Client: What chemical problem does this site pose for a binder?

Consultant: It is a mostly helical surface where aliphatic side chains lie among acidic and polar ones. A partner has to cover greasy patches without leaving buried charges or hydroxyls unpaired.

Client: The target is a heavy-metal-associated domain-containing protein, or one domain of it, from a Spirochaetales bacterium: MAKVRSFYYLVDRLDCNIAADIRSALDTISGIESINMRLTENIIEVHSLRDVEEQLTIACIVAGTTLRTKVKKRDISV

The starting binder is a nanobody: EVQLVESGGGVVQPGGSLRLSCVASRIIYSLSLVAWYRQTPGNQRDWLATITIDGKSAYADSVKGRFTVSRDNAKNTVYLQMNSLRPEDTALYYCRDFSNDYWGQGTLVTVSS

The two are predicted to dock like this:
Amino acid sequence: MAKVRSFYYLVDRLDCNIAADIRSALDTISGIESINMRLTENIIEVHSLRDVEEQLTIACIVAGTTLRTKVKKRDISV
Amino acid sequence: EVQLVESGGGVVQPGGSLRLSCVASRIIYSLSLVAWYRQTPGNQRDWLATITIDGKSAYADSVKGRFTVSRDNAKNTVYLQMNSLRPEDTALYYCRDFSNDYWGQGTLVTVSS
Repeated sequence: MAKVRSFYYLVDRLDCNIAADIRSALDTISGIESINMRLTENIIEVHSLRDVEEQLTIACIVAGTTLRTKVKKRDISV
Repeated sequence: EVQLVESGGGVVQPGGSLRLSCVASRIIYSLSLVAWYRQTPGNQRDWLATITIDGKSAYADSVKGRFTVSRDNAKNTVYLQMNSLRPEDTALYYCRDFSNDYWGQGTLVTVSS
């Protein structure tokens, strides 16, 4: 049974151009249901069957930013 | 089942150049987000360069300015052009496609006089 889960990643800098580049880099990766770019928080929220931290790390480098760390939902937005 | 196939490795003198190629074993598998790595004996694989479907690329500092990753989507092929090669570039070179996390078997590059 495959259940989609939410994963949250903090990045150094996230604007709409960087977000578009990251979406393009991840477009063909199997198991990703959706990606929510929280620009003001520098958070990338991924709904996927598995953790894509490694793939996202590379996507961030290509887009000109840096993946800092995976975070939990409770650690973002007050 | 899909495997990636690297080619173009060989023996070259310091300062020389080589061009590596990466293709999929199945014609129906389109390469997507592709990265190049290398590995020397006794060490972990080091990331070198990445190219996206739309041709954006990024490089590790150790190879920036000497290596160029590129792709030809009509041939479903990704390349690594390696210039100004040094003895420390001697390694087994791998390509990796992140769509389904496929790897190649590697192609050996030896830089020696």

Consultant: All structures and outcomes here are computed, with a model scoring each interface, and none is measured. Numbering runs sequentially along each chain, without an antibody scheme. Mutations are always in the binder, and each trial is compared with the incumbent, the best design so far. The start has no reliably predicted binding position.

Client: What does D54->S in CDR2 do?

Consultant: The score is essentially unchanged, so the start stays. Removing this negative charge leaves the placement just as uncertain, with no contacts to interpret.

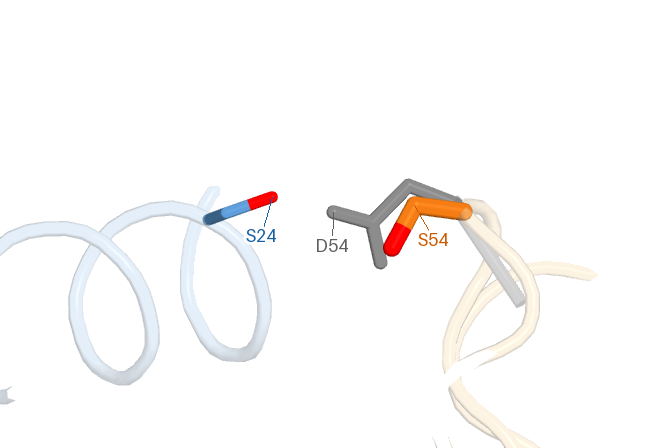
D54->S near target S24, with the old side chain gray, the new one orange and target residues blue. Here and below, any dashes link polar atoms that lie close in one sampled model; the text counts only contacts that most of the models share.

Client: And I53->R, next door?

Consultant: That is a predicted gain, and it becomes the incumbent. The model now settles on a pose, with R53 lying against target T28. Arginine's long stem and charged tip plausibly suit this polar stretch better than isoleucine does.

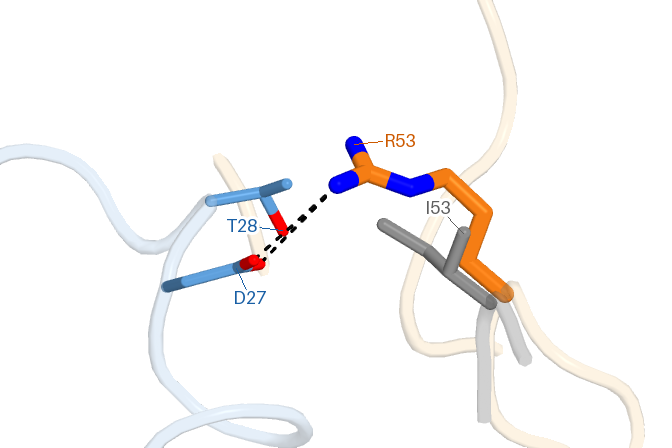
I53->R with target D27 and T28.

Client: How does L33->R in CDR1 fare?

Consultant: It is far inferior by the score and is dropped. L33 grazes target A25, T28 and I29, whereas the arginine variant has no dependable pose. The likely cost is a charge pushed into largely nonpolar surroundings.

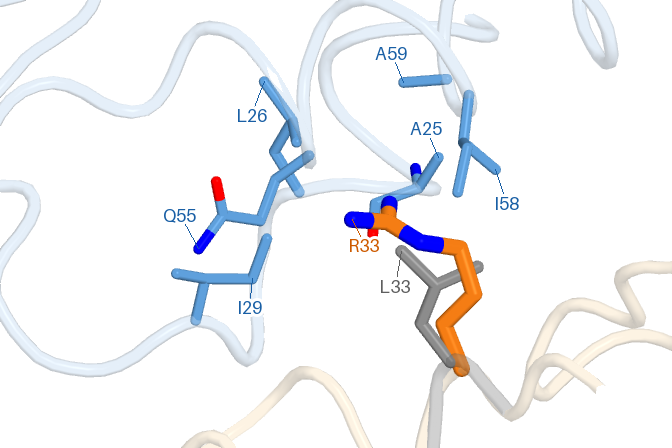
L33->R laid onto the earlier design's pose, with target A25, I29, I58 and A59.

Client: What about D54->N?

Consultant: The trial comes out about level, so D54 remains. Aspartate only brushes target S24, while asparagine hydrogen-bonds to it. An added bond need not bring a benefit, perhaps because it merely replaces one to water.

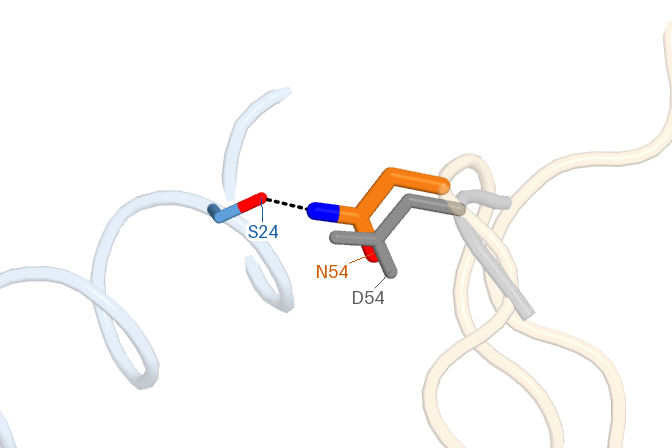
D54->N beside target S24.

Client: What happens with K56->G in CDR2?

Consultant: A predicted loss follows. K56 forms a salt bridge with target D21. Glycine removes both the charge and the reach, and the placement becomes uncertain.

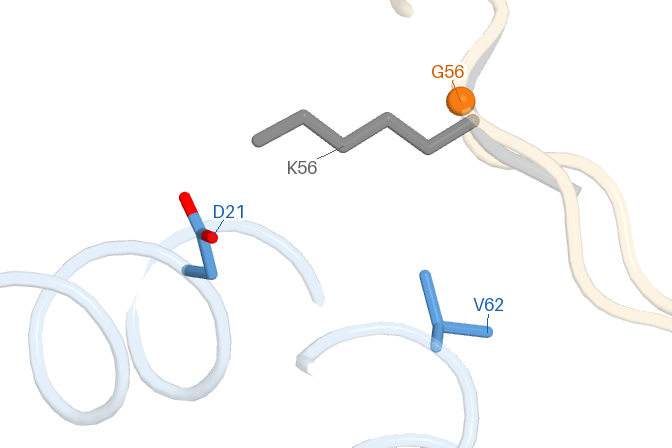
K56->G with target D21 and V62.

Client: And K56->F?

Consultant: The predicted loss is large, and K56 stays. Phenylalanine has bulk but cannot pair with target D21, and again no clear pose emerges. Together, these two trials suggest that the position needs its positive charge.

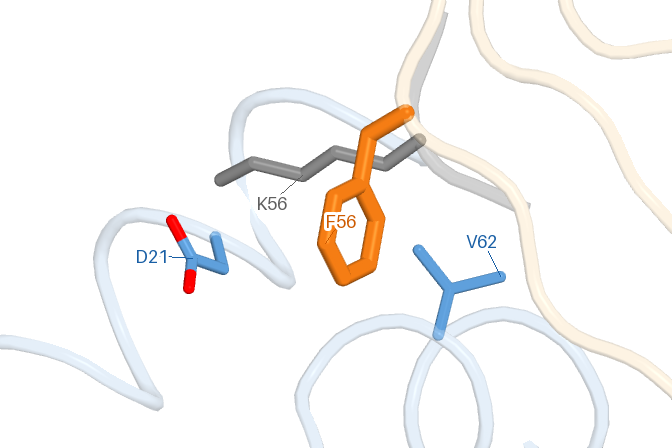
K56->F with target D21 and V62.

Client: What does R96->Q do in CDR3?

Consultant: By the score it is much inferior, so R96 is retained. Arginine makes a salt bridge with target E54, and with glutamine the model cannot place the binder reliably. A shorter, neutral hydrogen-bond donor apparently cannot replace that ion pair.

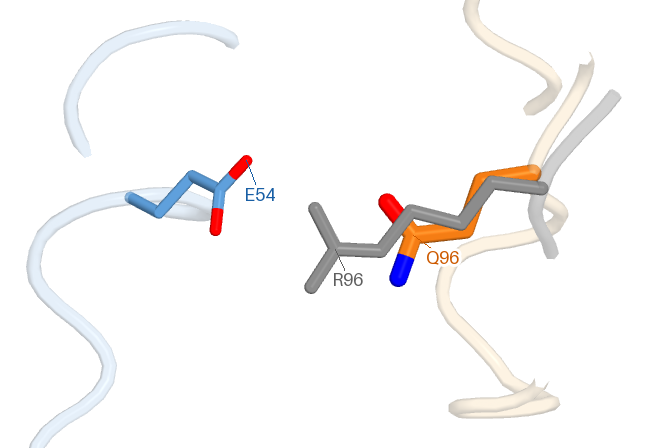
R96->Q opposite target E54.

Client: How about F98->L, in the same loop?

Consultant: This one is superior by the score and is carried forward. Phenylalanine rests on target I29, Q55 and I58, and leucine keeps only the last two. However, binder Y37 gains a hydrogen bond to target E54, while binder S99 meets target T28 and bonds through its backbone to target S30. The smaller side chain may let the loop seat better.

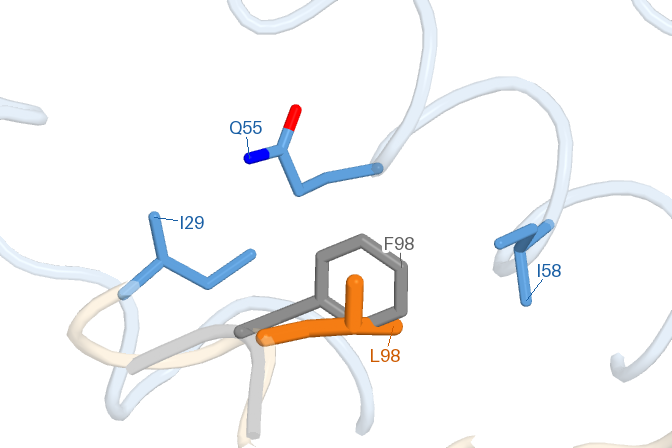
F98->L with target I29, Q55 and I58.

Client: What comes of R53->K?

Consultant: There is no real change in the score, and R53 stays. In the incumbent it now forms a salt bridge with target D27. Lysine holds no steady contact, and binder S32 loses a hydrogen bond to target T28. Those contacts therefore look dispensable here, at least while the positive charge remains.

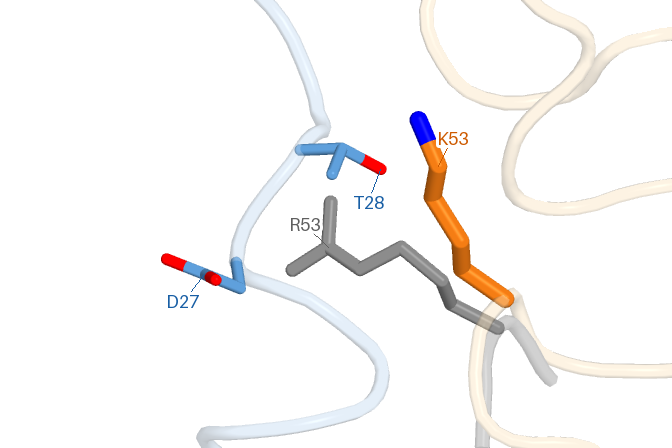
R53->K with target D27 and T28.

Client: What about L33->F together with D54->N?

Consultant: The pair gives a predicted gain, and both enter the incumbent. Where leucine skims target A25 and I29, phenylalanine presses on both and reaches target I58 and A59. Binder position 54 only brushes target S24 either way. The ring filling a hydrophobic patch is the likelier cause, since D54->N was neutral earlier, but this trial does not separate them.

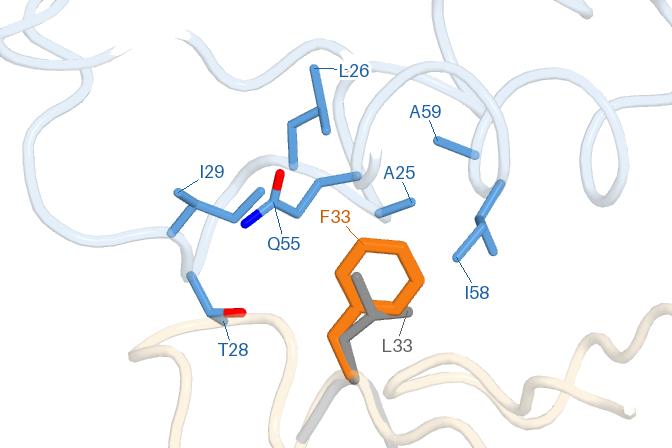
L33->F among target A25, I29, I58 and A59.

Client: And S32->T, F33->V, N54->D and S57->P together, across CDR1 and CDR2?

Consultant: That is a large predicted loss, and none is kept. In the incumbent, S32 lies on target T28, F33 fills its patch, and N54 and S57 graze target S24 and V62, respectively. The variant has no trustworthy pose, and the blame cannot be divided from this trial.

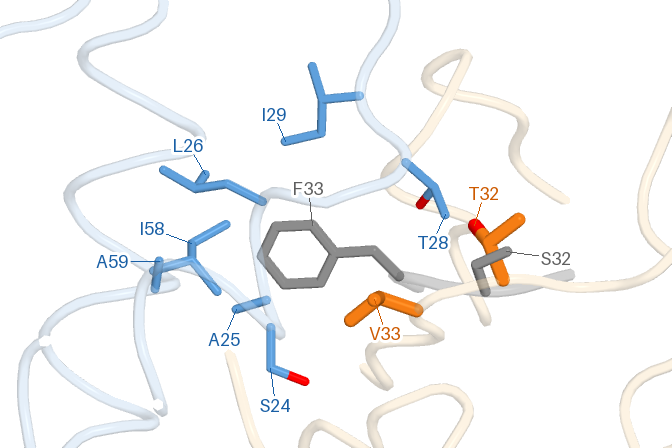
F33->V and S32->T with target A25, T28, I29 and I58.

Client: What does F33->V do alone?

Consultant: It too is far inferior by the score, so this mutation suffices for a large drop. The pose becomes uncertain. Valine is hydrophobic, but probably too short to span target A25, I29, I58 and A59 as the ring does.

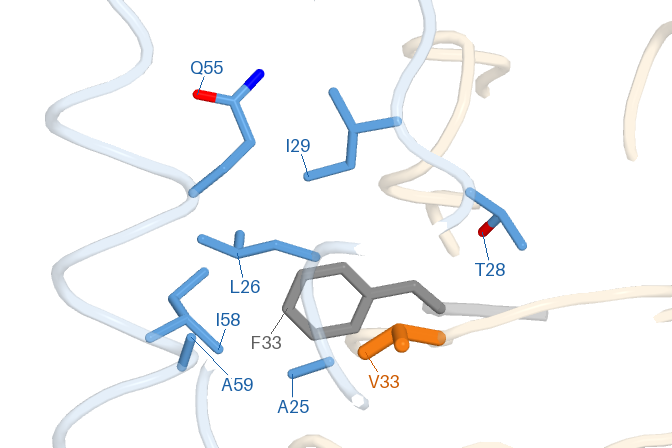
F33->V with target A25, I29, I58 and A59.

Client: How does F33->L fare with S99->I in CDR3?

Consultant: The predictions show a heavy loss, leaving the incumbent in place. Besides the ring, this removes S99, which nestles against target T28, hydrogen-bonds to it, and makes backbone bonds to target S30 and R50. Isoleucine lacks the hydroxyl and could crowd the loop. No firm pose remains, and either mutation could be responsible.

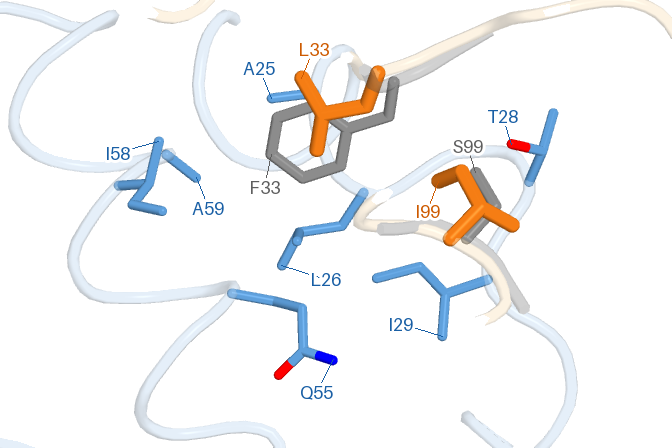
S99->I and F33->L with target A25, T28, I29 and I58.

Client: What about T52->L in CDR2?

Consultant: It is superior by the score and takes over as incumbent. Threonine sits against target V62, while leucine covers both V62 and target A25. Binder F33 also picks up target Q55. A longer nonpolar side chain seems to extend the hydrophobic contact across the two helices.

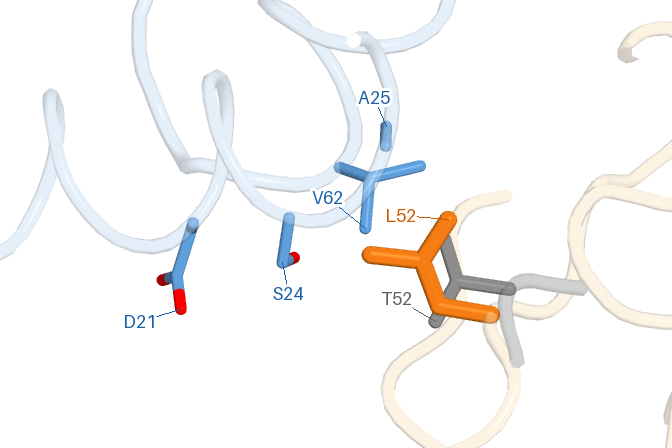
T52->L with target D21, S24, A25 and V62.

Client: And S30->R and S32->L in CDR1, with S57->T and Y59->E in CDR2?

Consultant: Together they bring a predicted gain, and all four are carried forward. Their own contacts hardly change: binder position 32 still lies on target T28, 57 still grazes target V62, and 30 and 59 hold no steady contact.

Elsewhere, binder L52 gains target D21, and binder R53 regains target D27 and T28. Binder F33 lets go of target I58 and A59, and binder A58 leaves target I61. The interface seems to shift, with no single mutation clearly responsible.

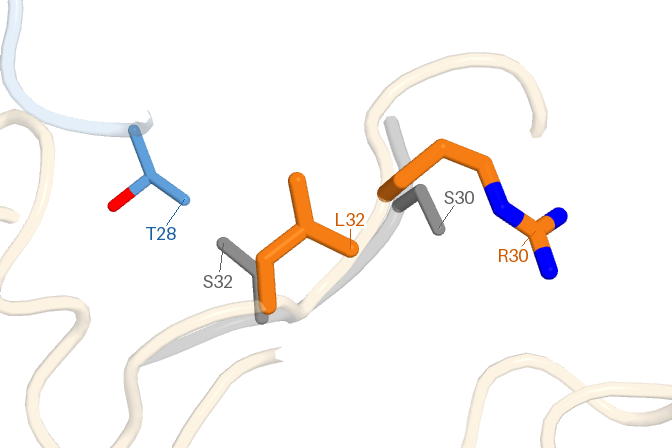
S32->L and S30->R with target T28.

Client: What happens with S99->E?

Consultant: The variant is markedly inferior by the score, so serine stays. Glutamate keeps the packing and a hydrogen bond with target T28, plus the backbone pairing with target S30, but loses the bond to T28's backbone. Binder L32 also comes off T28, F33 loses target Q55, and L52 trades target D21 for A25. A longer, charged side chain probably fits poorly in this snug spot.

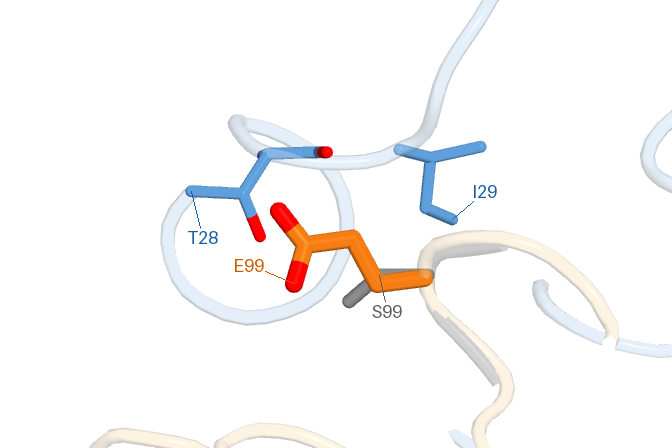
S99->E beside target T28 and I29.

Client: And the reversal E59->Y?

Consultant: It is a predicted loss, so E59 is kept. Neither residue touches the target steadily. Binder L52 and A58 regain target A25 and I61, respectively, while F33, L52 and N54 lose contacts with target Q55, D21 and S24. Glutamate evidently contributes in this design, but direct contacts do not explain why.

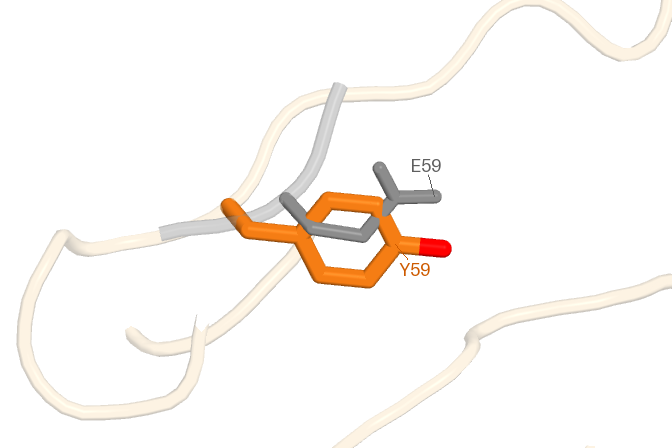
E59->Y, with no target residue close enough to draw.

Client: What about F33->L, R53->W, A58->G and N100->L, spread over all three loops?

Consultant: A large predicted loss results, and the incumbent stands. L33 keeps only target I29, losing A25 and Q55. W53 gives up the salt bridge to target D27 and the contact with T28. G58 merely skims target V62, where alanine sat firmly, and L100 cannot make asparagine's hydrogen bond to target S30. Binder N54 also loses its bonds to target D21 and S24. Each loss could contribute, and new contacts from binder Y37 and L52 do not compensate.

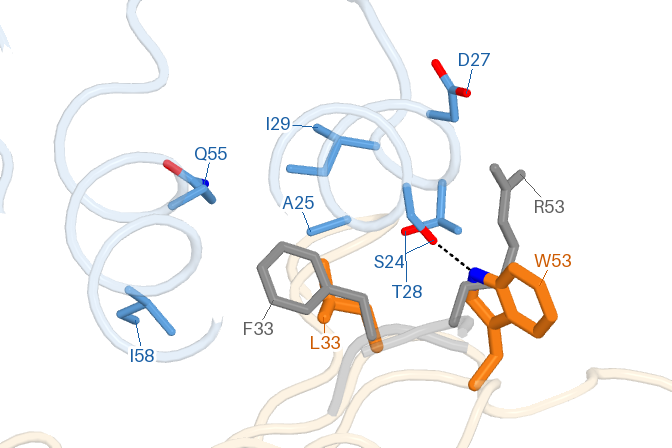
F33->L and R53->W with target A25, D27, T28, I29 and Q55.

Client: Which design is best overall?

Consultant: The incumbent from the trial that introduced E59. It is far superior to the start by the score and has a confidently predicted interface. It carries S30->R, S32->L, L33->F, T52->L, I53->R, D54->N, S57->T, Y59->E and F98->L.

Its sequence is: EVQLVESGGGVVQPGGSLRLSCVASRIIYRLLFVAWYRQTPGNQRDWLATILRNGKTAEADSVKGRFTVSRDNAKNTVYLQMNSLRPEDTALYYCRDLSNDYWGQGTLVTVSS

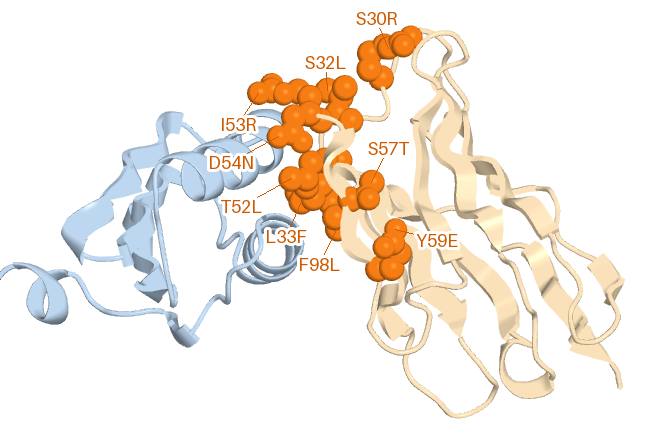
The final complex, with the target pale blue, the binder pale orange and side chains that differ from the start as orange spheres.

Client: So what does this target want from a binder?

Consultant: The predictions favor a hydrophobic center with positive charges around it. At the center, they favor a ring at binder 33 against target A25, I29 and Q55, leucine at 52 against target V62, and leucine over phenylalanine at 98 against target Q55 and I58. Binder W47, T50 and A58 add cover across target I58, I61 and V62, though none was tested alone.

Around that, they favor binder K56 paired with target D21, R96 paired with target E54, and arginine or lysine at 53 near target D27. Binder 99 does best as serine, small and able to hydrogen-bond beside target T28 and S30. Glutamate is preferred to tyrosine at 59, while 54 tolerates some polar exchanges.

The changes they disfavor are a charged or short side chain at binder 33, loss of the positive charge at 56 or 96, and a larger, acidic residue at 99.